Reading a nanobody interface on a TetR/AcrR regulator

An aspartate sits on a helix of our target, its negative charge right beside an oily methionine, so a binder must deal with two kinds of chemistry at once. The target is a TetR/AcrR family transcriptional regulator from Actinomycetes, and the binder is a 116-residue nanobody. Every structure and outcome here is predicted by a model, and none comes from an experiment.

Target sequence: MSRGAAQHHFRTREDLVTAAVEYLGEVQVTQLREQAEELPAGESRIETVVDMLLNLYTGPMFRAALHLWIAASTDEGLRAVLVPLEARVGREAHRVAVELLGVAETQGGVREMVQATLDLARGLGLANLLSDDTRRRAKIIRQWARVLGSALPEPGSAEERPNERETTGVAR

Starting nanobody: QLQLVESGGGLVQAGGSMRLSCAASGTEDVYQMGWHRQAPGKQRELVAKIIRNDEIIDDSVKGRFTISRDNTKNTVYLQMNSLKVEDTAVYYCAAQPAGDNPQWYWGQGTQVTVSS

Predicted complex (target, then binder):
Amino acid sequence: MSRGAAQHHFRTREDLVTAAVEYLGEVQVTQLREQAEELPAGESRIETVVDMLLNLYTGPMFRAALHLWIAASTDEGLRAVLVPLEARVGREAHRVAVELLGVAETQGGVREMVQATLDLARGLGLANLLSDDTRRRAKIIRQWARVLGSALPEPGSAEERPNERETTGVAR
Amino acid sequence: QLQLVESGGGLVQAGGSMRLSCAASGTEDVYQMGWHRQAPGKQRELVAKIIRNDEIIDDSVKGRFTISRDNTKNTVYLQMNSLKVEDTAVYYCAAQPAGDNPQWYWGQGTQVTVSS
Repeated sequence: MSRGAAQHHFRTREDLVTAAVEYLGEVQVTQLREQAEELPAGESRIETVVDMLLNLYTGPMFRAALHLWIAASTDEGLRAVLVPLEARVGREAHRVAVELLGVAETQGGVREMVQATLDLARGLGLANLLSDDTRRRAKIIRQWARVLGSALPEPGSAEERPNERETTGVAR
Repeated sequence: QLQLVESGGGLVQAGGSMRLSCAASGTEDVYQMGWHRQAPGKQRELVAKIIRNDEIIDDSVKGRFTISRDNTKNTVYLQMNSLKVEDTAVYYCAAQPAGDNPQWYWGQGTQVTVSS
């Protein structure tokens, strides 16, 4: 195997990483959004969404992402590519979580609760690498879903928007 | 692509028992499976599920319902004892494949009616 062939494959390393991260992110976002119409309502919806988000951090793609992050910590070329990519992926994950929960971020505290949910899912995924305590994680997720259910507006309660109809017809 | 086939259900007197089953096909690696129910005028709620080898049972049915899994057939069973009228609902099987697949799959639902 010639050295030139190996060098050709590696000279697009940063471009390959960028393309792979973007493609995988798009696939995951598409899959998550397709679920929105099939999800249950109420507390069952919230727990189901939290389970979906956690599942993203318990598979081989999350493990691959961790390897990239570790490599970037000592490689300035890779870091320069991965930092902005991670920011974009993080913003998209947040947007998707808001959509799946069916909430509006304009209401106080909603943005922070969604951020906390994603951080919790990622932390549980990281802990999963060290020990497989599925029962402990399931109990945490159930309790967190109950906290979210009490703190977030009810999904589907926006079927009727009483102020929109009453204000648009008269008090313009 | 995961498919869920539910069986069981029907009419039963209060105090009676009933067993539901749900078989998953289309994949060999199912991460969690369980049962949700939706009573008339209420939202769908978790009843019980198995995540890997751990059983999670909602407090409202704890002690009356049990869940089990046949690992060789990707089949989950819900044994419902001491049934009450308030257990009347449509019971849906739900399953999530393992790995990077966030998707949940739902059965069509089976009616359980508990008469007094």

Numbering runs sequentially along each chain, without an antibody scheme, and our aspartate is target D51. The nanobody's CDR3 loop lies across that helix and reaches target Q35 and M61. Its CDR2 loop pairs with target E47 and D51 and touches the stretch from T134 to R142. We compare each variant with the reference, the best design so far, beginning with the starting nanobody. All replacements are in the binder.

Can we order D100→L without worrying about losing binding?

Result: No, predicted binding drops sharply. In CDR3, D100 rests against target G59, P60 and M61 and hydrogen-bonds to the M61 backbone. Leucine's side chain cannot make that bond, which may be why the model finds no convincing placement for this variant.

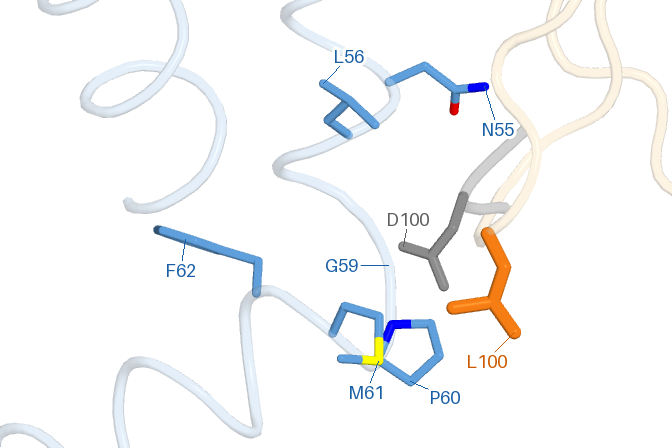
D100→L near target G59, P60 and M61, with the old side chain gray, the new one orange and target residues blue. Here and below, any dashes link polar atoms that lie close in one sampled model; the text counts only contacts that most of the models share.

What is the binding consequence of D54→Y with P102→W?

Result: Greatly reduced predicted binding. In CDR2, D54 forms a salt bridge with target R135 and bonds to its backbone, while P102 in CDR3 nestles against target L32, M52 and L56. The variant has no reliable pose, and either lost charge or added bulk could be responsible.

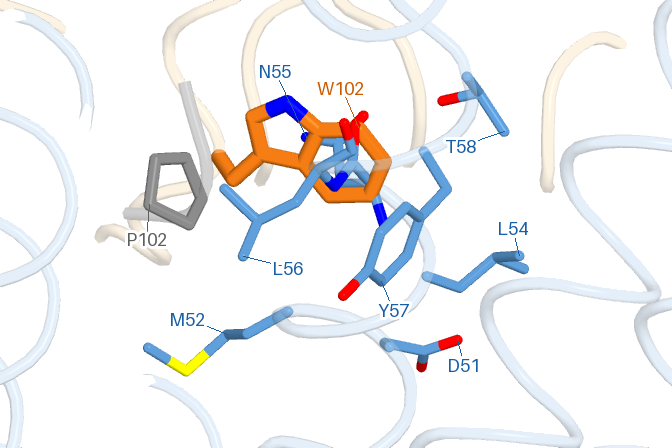
P102→W laid onto the reference pose, near target M52, N55 and L56.

After I56→Q and Q96→V, does the binder attach better than before?

Result: No, it is predicted to attach far less well. I56 in CDR2 lies against target A138 and R142, and Q96 in CDR3 against target N55. One position turns polar and the other nonpolar, but the new pose is uncertain and we cannot separate their effects.

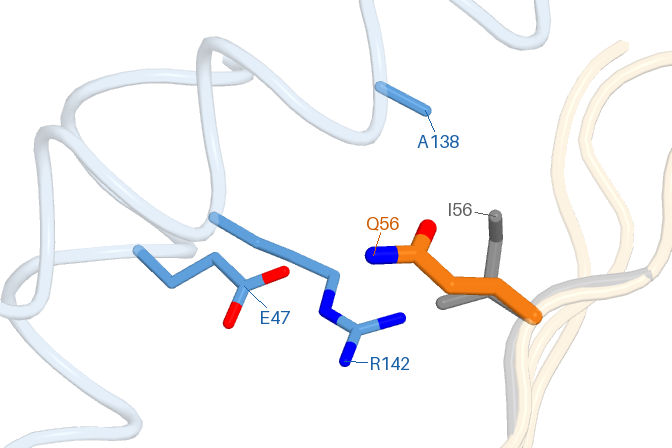
I56→Q overlaid on the reference pose, near target E47, A138 and R142.

Would R52→E count as an affinity-maturing change?

Result: No, it severely erodes predicted affinity. R52 in CDR2 touches target T134, and no trustworthy pose emerges with glutamate. Target D132 is nearby, so repulsion between two acids is a plausible cause.

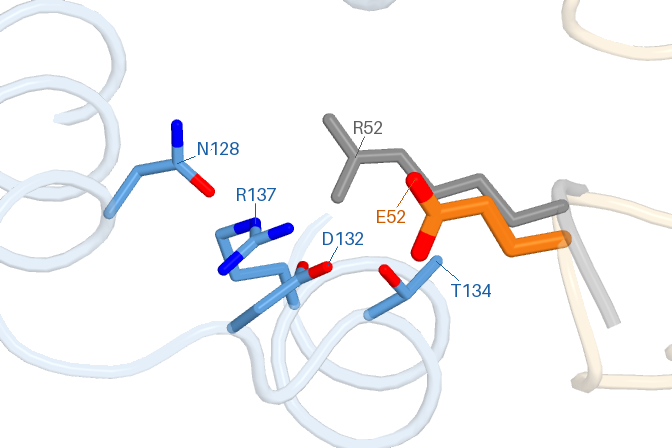
R52→E laid onto the reference pose, near target D132, T134 and R137.

If we make D54→Y and D100→W, does binding suffer?

Result: Yes, modelled binding suffers badly. Both aspartates bond to the target backbone, at R135 and M61 respectively, and both give way to large rings. The model cannot settle this variant on the target, and either replacement may contribute.

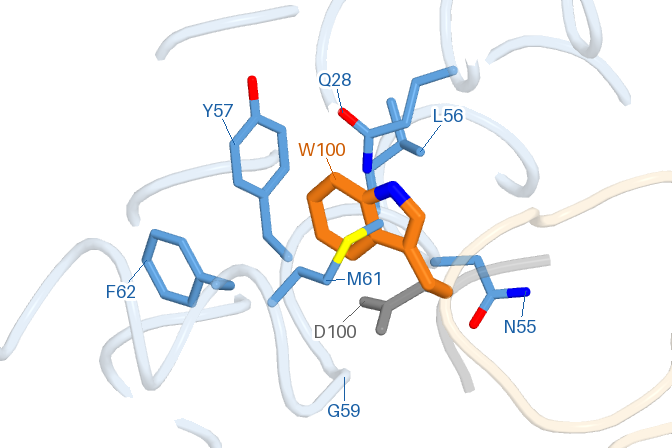
D100→W overlaid on the reference pose, near target Q28, G59, M61 and F62.

Can we order D54→Y with Q103→R and expect to keep binding?

Result: Yes, binding is predicted to hold steady. Y54 gives up the salt bridge and hydrogen bond to target R135, lying instead along T134, R135 and A138. In CDR3, R103 keeps glutamine's contact with target Q35 and adds a salt bridge to E38. A gain may be cancelling a loss, and the reference stays unchanged.

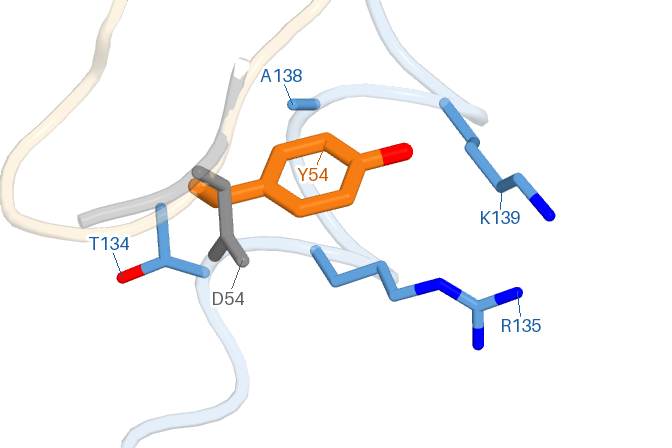
D54→Y beside target T134, R135 and A138.

How would we summarise the effect of N101→F?

Result: Reduced predicted binding. N101 in CDR3 hydrogen-bonds through its backbone to target N55. A bulky ring might disturb that part of the loop, though the variant's placement is too uncertain to tell.

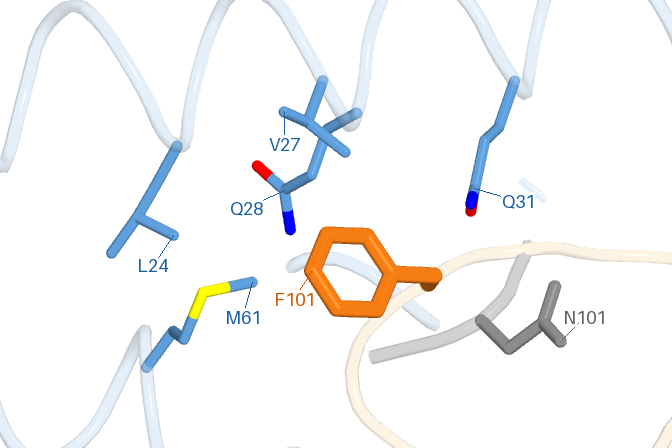
N101→F near target V27, Q28 and Q31.

With Q103→R alone, does the binder attach better?

Result: Yes, it is predicted to attach far better, and this variant becomes the reference. Arginine still touches target Q35, and its long, positive side chain pairs with both E34 and E38. Binder framework residues H36 and R44 also engage target S44, while binder Q43 leaves target A41 and binder N101 loses its backbone bond.

Charge pairing probably drives the gain. Since the same arginine brings no net benefit alongside Y54, we can also infer that D54→Y is costly.

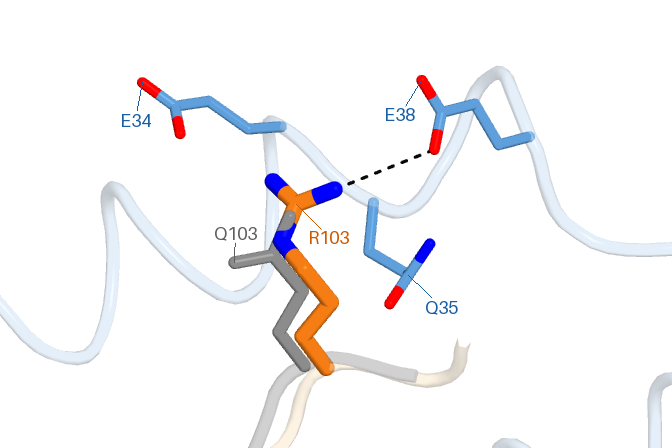
Q103→R beside target E34, Q35 and E38.

Would P102→W with W104→Y mature affinity?

Result: No, computed affinity falls steeply. P102 touches target L32 and M52, whereas tryptophan spreads over Q28, Q31, L32, N55 and L56. Further along CDR3, Y104 keeps the old ring's packing but loses its hydrogen bond to the target T48 backbone. Binder R103 also parts from target E38, suggesting that the loop shifts. Touching more residues need not mean fitting better.

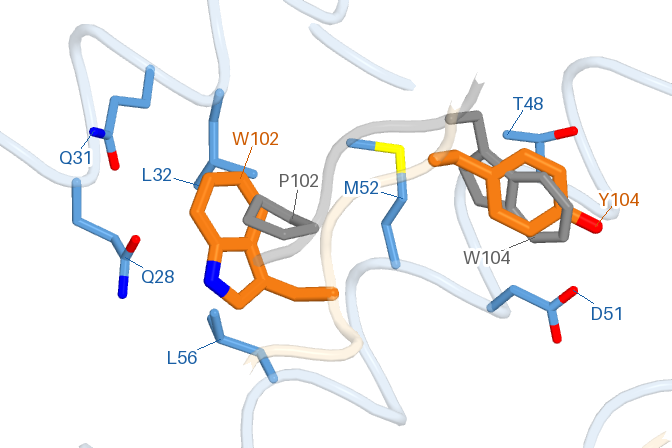
P102→W and W104→Y among target Q28, L32, T48, D51 and M52.

If we make N101→F now that R103 is present, does binding suffer?

Result: Yes, predicted binding suffers greatly. N101 only grazes target N55, and phenylalanine reaches Q28 and Q31. Binder Q32 and Q96 gain hydrogen bonds to target D51, but salt bridges disappear between binder K49 and target D51 and between binder R52 and target D132. Those losses may outweigh what the ring adds.

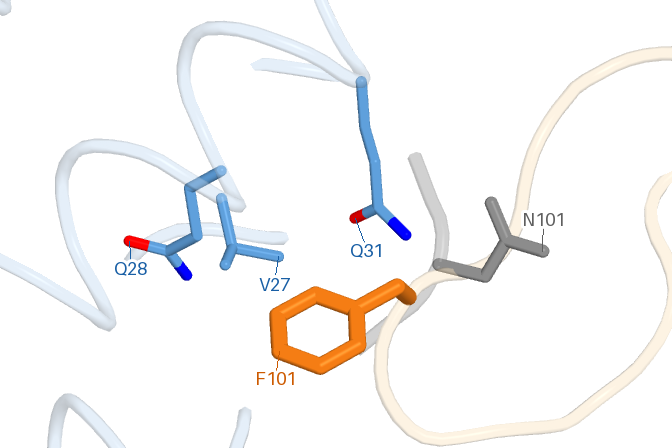
N101→F beside target V27, Q28 and Q31.

Can we safely order Q96→L with D100→I?

Result: No, binding is expected to drop heavily. L96 settles against target D51 and N55, which glutamine only brushes. I100 touches target M61 and bonds through its own backbone to target Q28, but loses the bond to the M61 backbone and the contacts with G59 and P60. The earlier leucine result points toward position 100, though this pair cannot prove it.

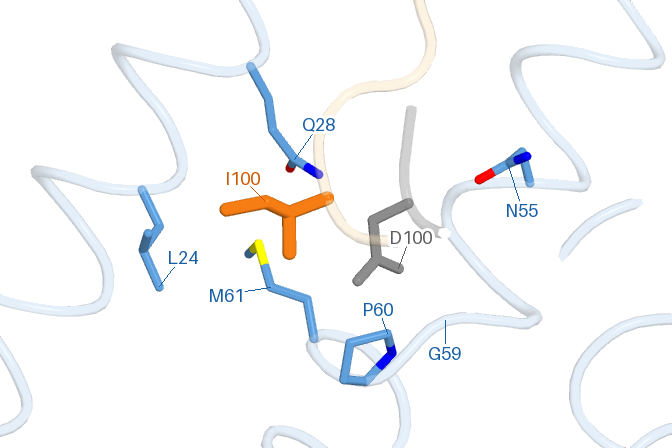
D100→I near target Q28, G59, P60 and M61.

What does D100→L alone do to binding in the current reference?

Result: Predicted binding is much reduced. Leucine retains only target P60, giving up G59, M61 and the backbone hydrogen bond, and binder P102 loses target M52. This spot appears to want a hydrogen-bond acceptor more than a hydrocarbon of similar shape.

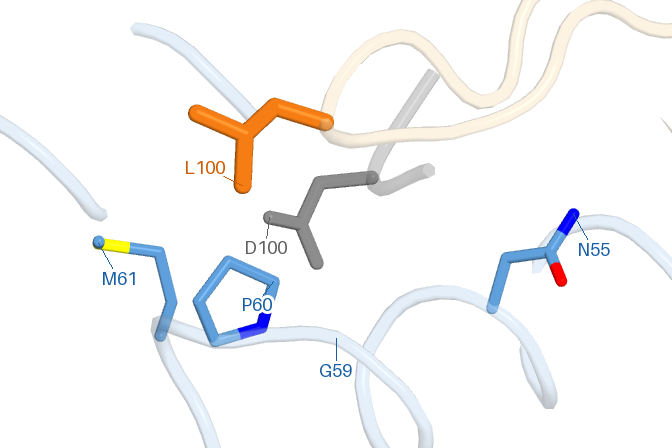
D100→L beside target N55, G59, P60 and M61.

After I51→V, does the binder attach better than before?

Result: No, it attaches far less well in the model. This CDR2 side chain loses a single carbon and still touches target T134 and A138, while binder L46 gains a backbone hydrogen bond to target S44. The contacts do not explain so large a fall.

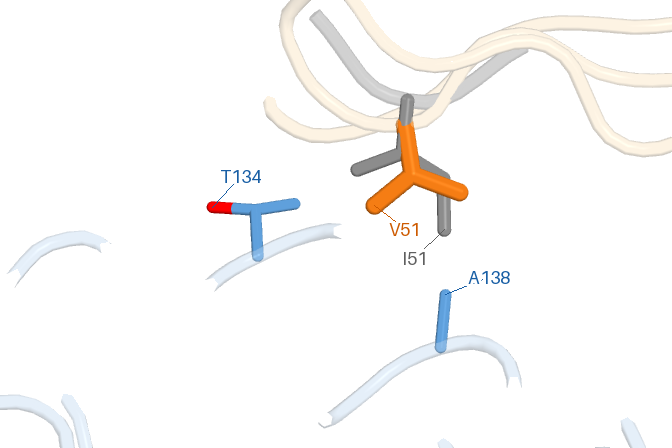
I51→V beside target T134 and A138.

Would Q96→L with N101→F be an affinity-maturing change?

Result: Yes, predicted affinity improves, and both replacements join R103 in the reference. Both old side chains merely skim the target. Now L96 rests on target D51, and F101 on target V27 and Q28. The backbones of binder D100 and P102 gain hydrogen bonds to target Q28 and Q35 respectively, although some contacts with target S44 and the salt bridge to D132 go.

F101 fails twice without L96, so leucine may let the loop seat the ring differently. We never see L96 alone, and the credit belongs to the pair.

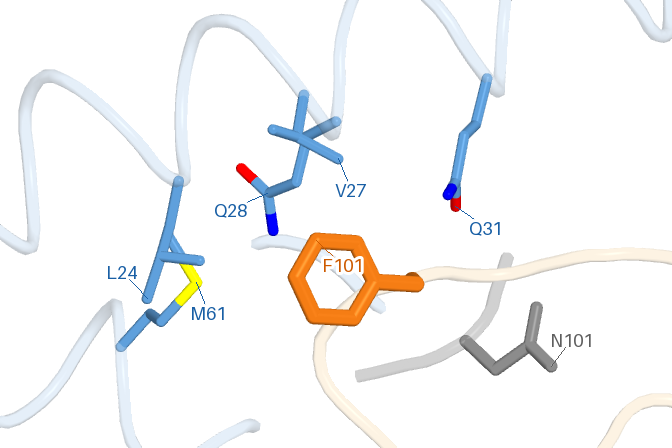
N101→F near target L24, V27, Q28 and Q31.

If we make G99→N and D100→Y, does binding suffer?

Result: Yes, computed binding suffers severely. G99 in CDR3 hardly meets target N55, but glycine may permit a turn that other residues resist. Tyrosine removes the carboxylate that bonds to the target M61 backbone. Without a dependable pose, both explanations remain open.

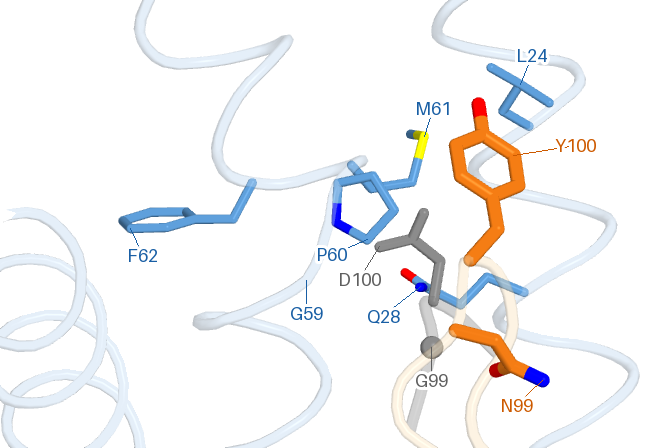
G99→N and D100→Y near target Q28, G59, P60 and M61.

Can we order W104→Y without fear of losing binding?

Result: Yes, predicted binding holds about level. Tyrosine preserves the packing against target T48, D51 and M52 and the backbone bond to target Q35. Its side chain bonds to target D51, where tryptophan's bonds to the T48 backbone. The reference keeps W104, but either ring seems to serve, which casts suspicion on P102→W in their earlier pairing.

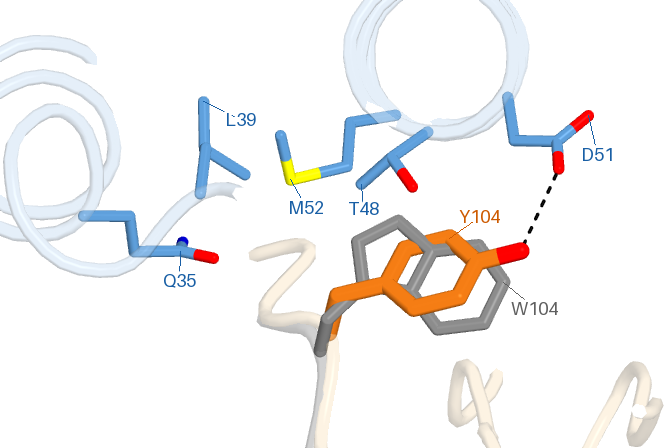
W104→Y among target Q35, T48, D51 and M52.

What is the binding consequence of K49→D?

Result: Sharply reduced predicted binding. K49 in CDR2 forms salt bridges with target E47 and D51. Aspartate loses both and puts a negative charge close to D51. It does pair with target R142, but that is apparently poor compensation.

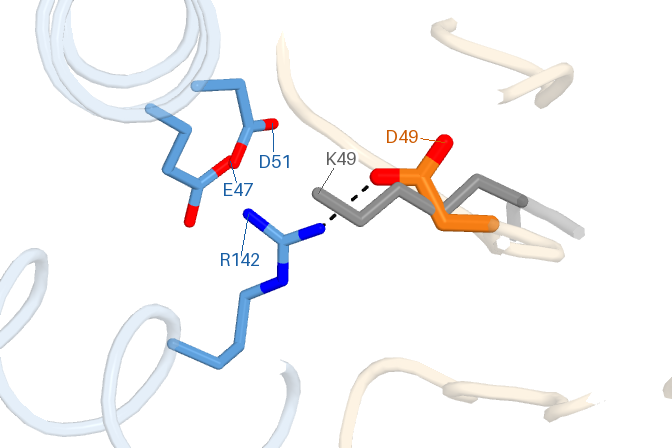
K49→D near target E47, D51 and R142.

After D100→I and F101→V, does the binder attach better?

Result: No, it is predicted to attach less well. I100 keeps only a contact with target M61, losing the hydrogen bonds to M61 and Q28. The smaller V101 touches target Q28 and Q31 but leaves V27. Either loss could matter, and neither replacement is kept.

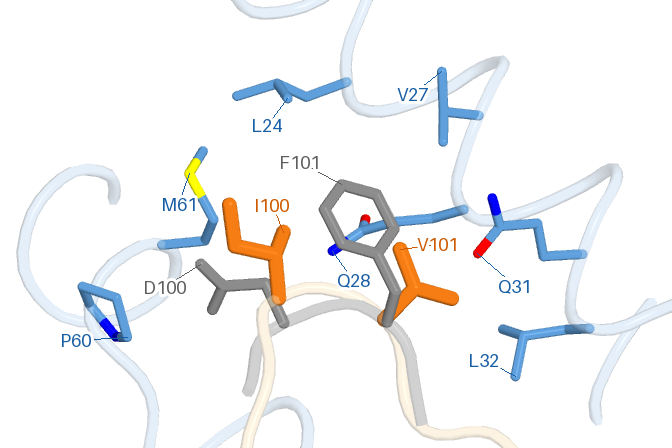
D100→I and F101→V near target V27, Q28, Q31 and M61.

The best design overall carries Q96→L, N101→F and Q103→R, and is predicted to bind far better than the starting nanobody.

Final sequence: QLQLVESGGGLVQAGGSMRLSCAASGTEDVYQMGWHRQAPGKQRELVAKIIRNDEIIDDSVKGRFTISRDNTKNTVYLQMNSLKVEDTAVYYCAALPAGDFPRWYWGQGTQVTVSS

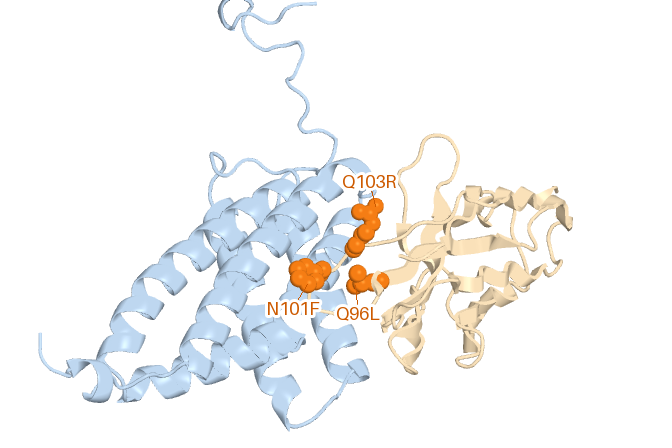
The final complex, with the target pale blue, the binder pale orange and the side chains of L96, F101 and R103 as orange spheres.

So what does this target want from a binder? The predictions favor positive side chains facing its acidic helices: K49 against target E47 and D51, and R103 against target E38. They favor aspartate at binder positions 54 and 100, where a short carboxylate can accept a hydrogen bond from the target backbone at R135 or M61. For packing, they favor tryptophan or tyrosine at binder 104 over target T48, D51 and M52, isoleucine rather than valine at binder 51, and probably the compact proline at 102. Phenylalanine at 101, against target V27 and Q28, is favored only together with leucine at 96.

They argue against acids at binder 49 and 52, hydrophobic or aromatic replacements for D100, tyrosine at 54, and probably tryptophan at 102. On this surface, the predictions favor added packing when the central charge pairs and backbone hydrogen bonds survive it.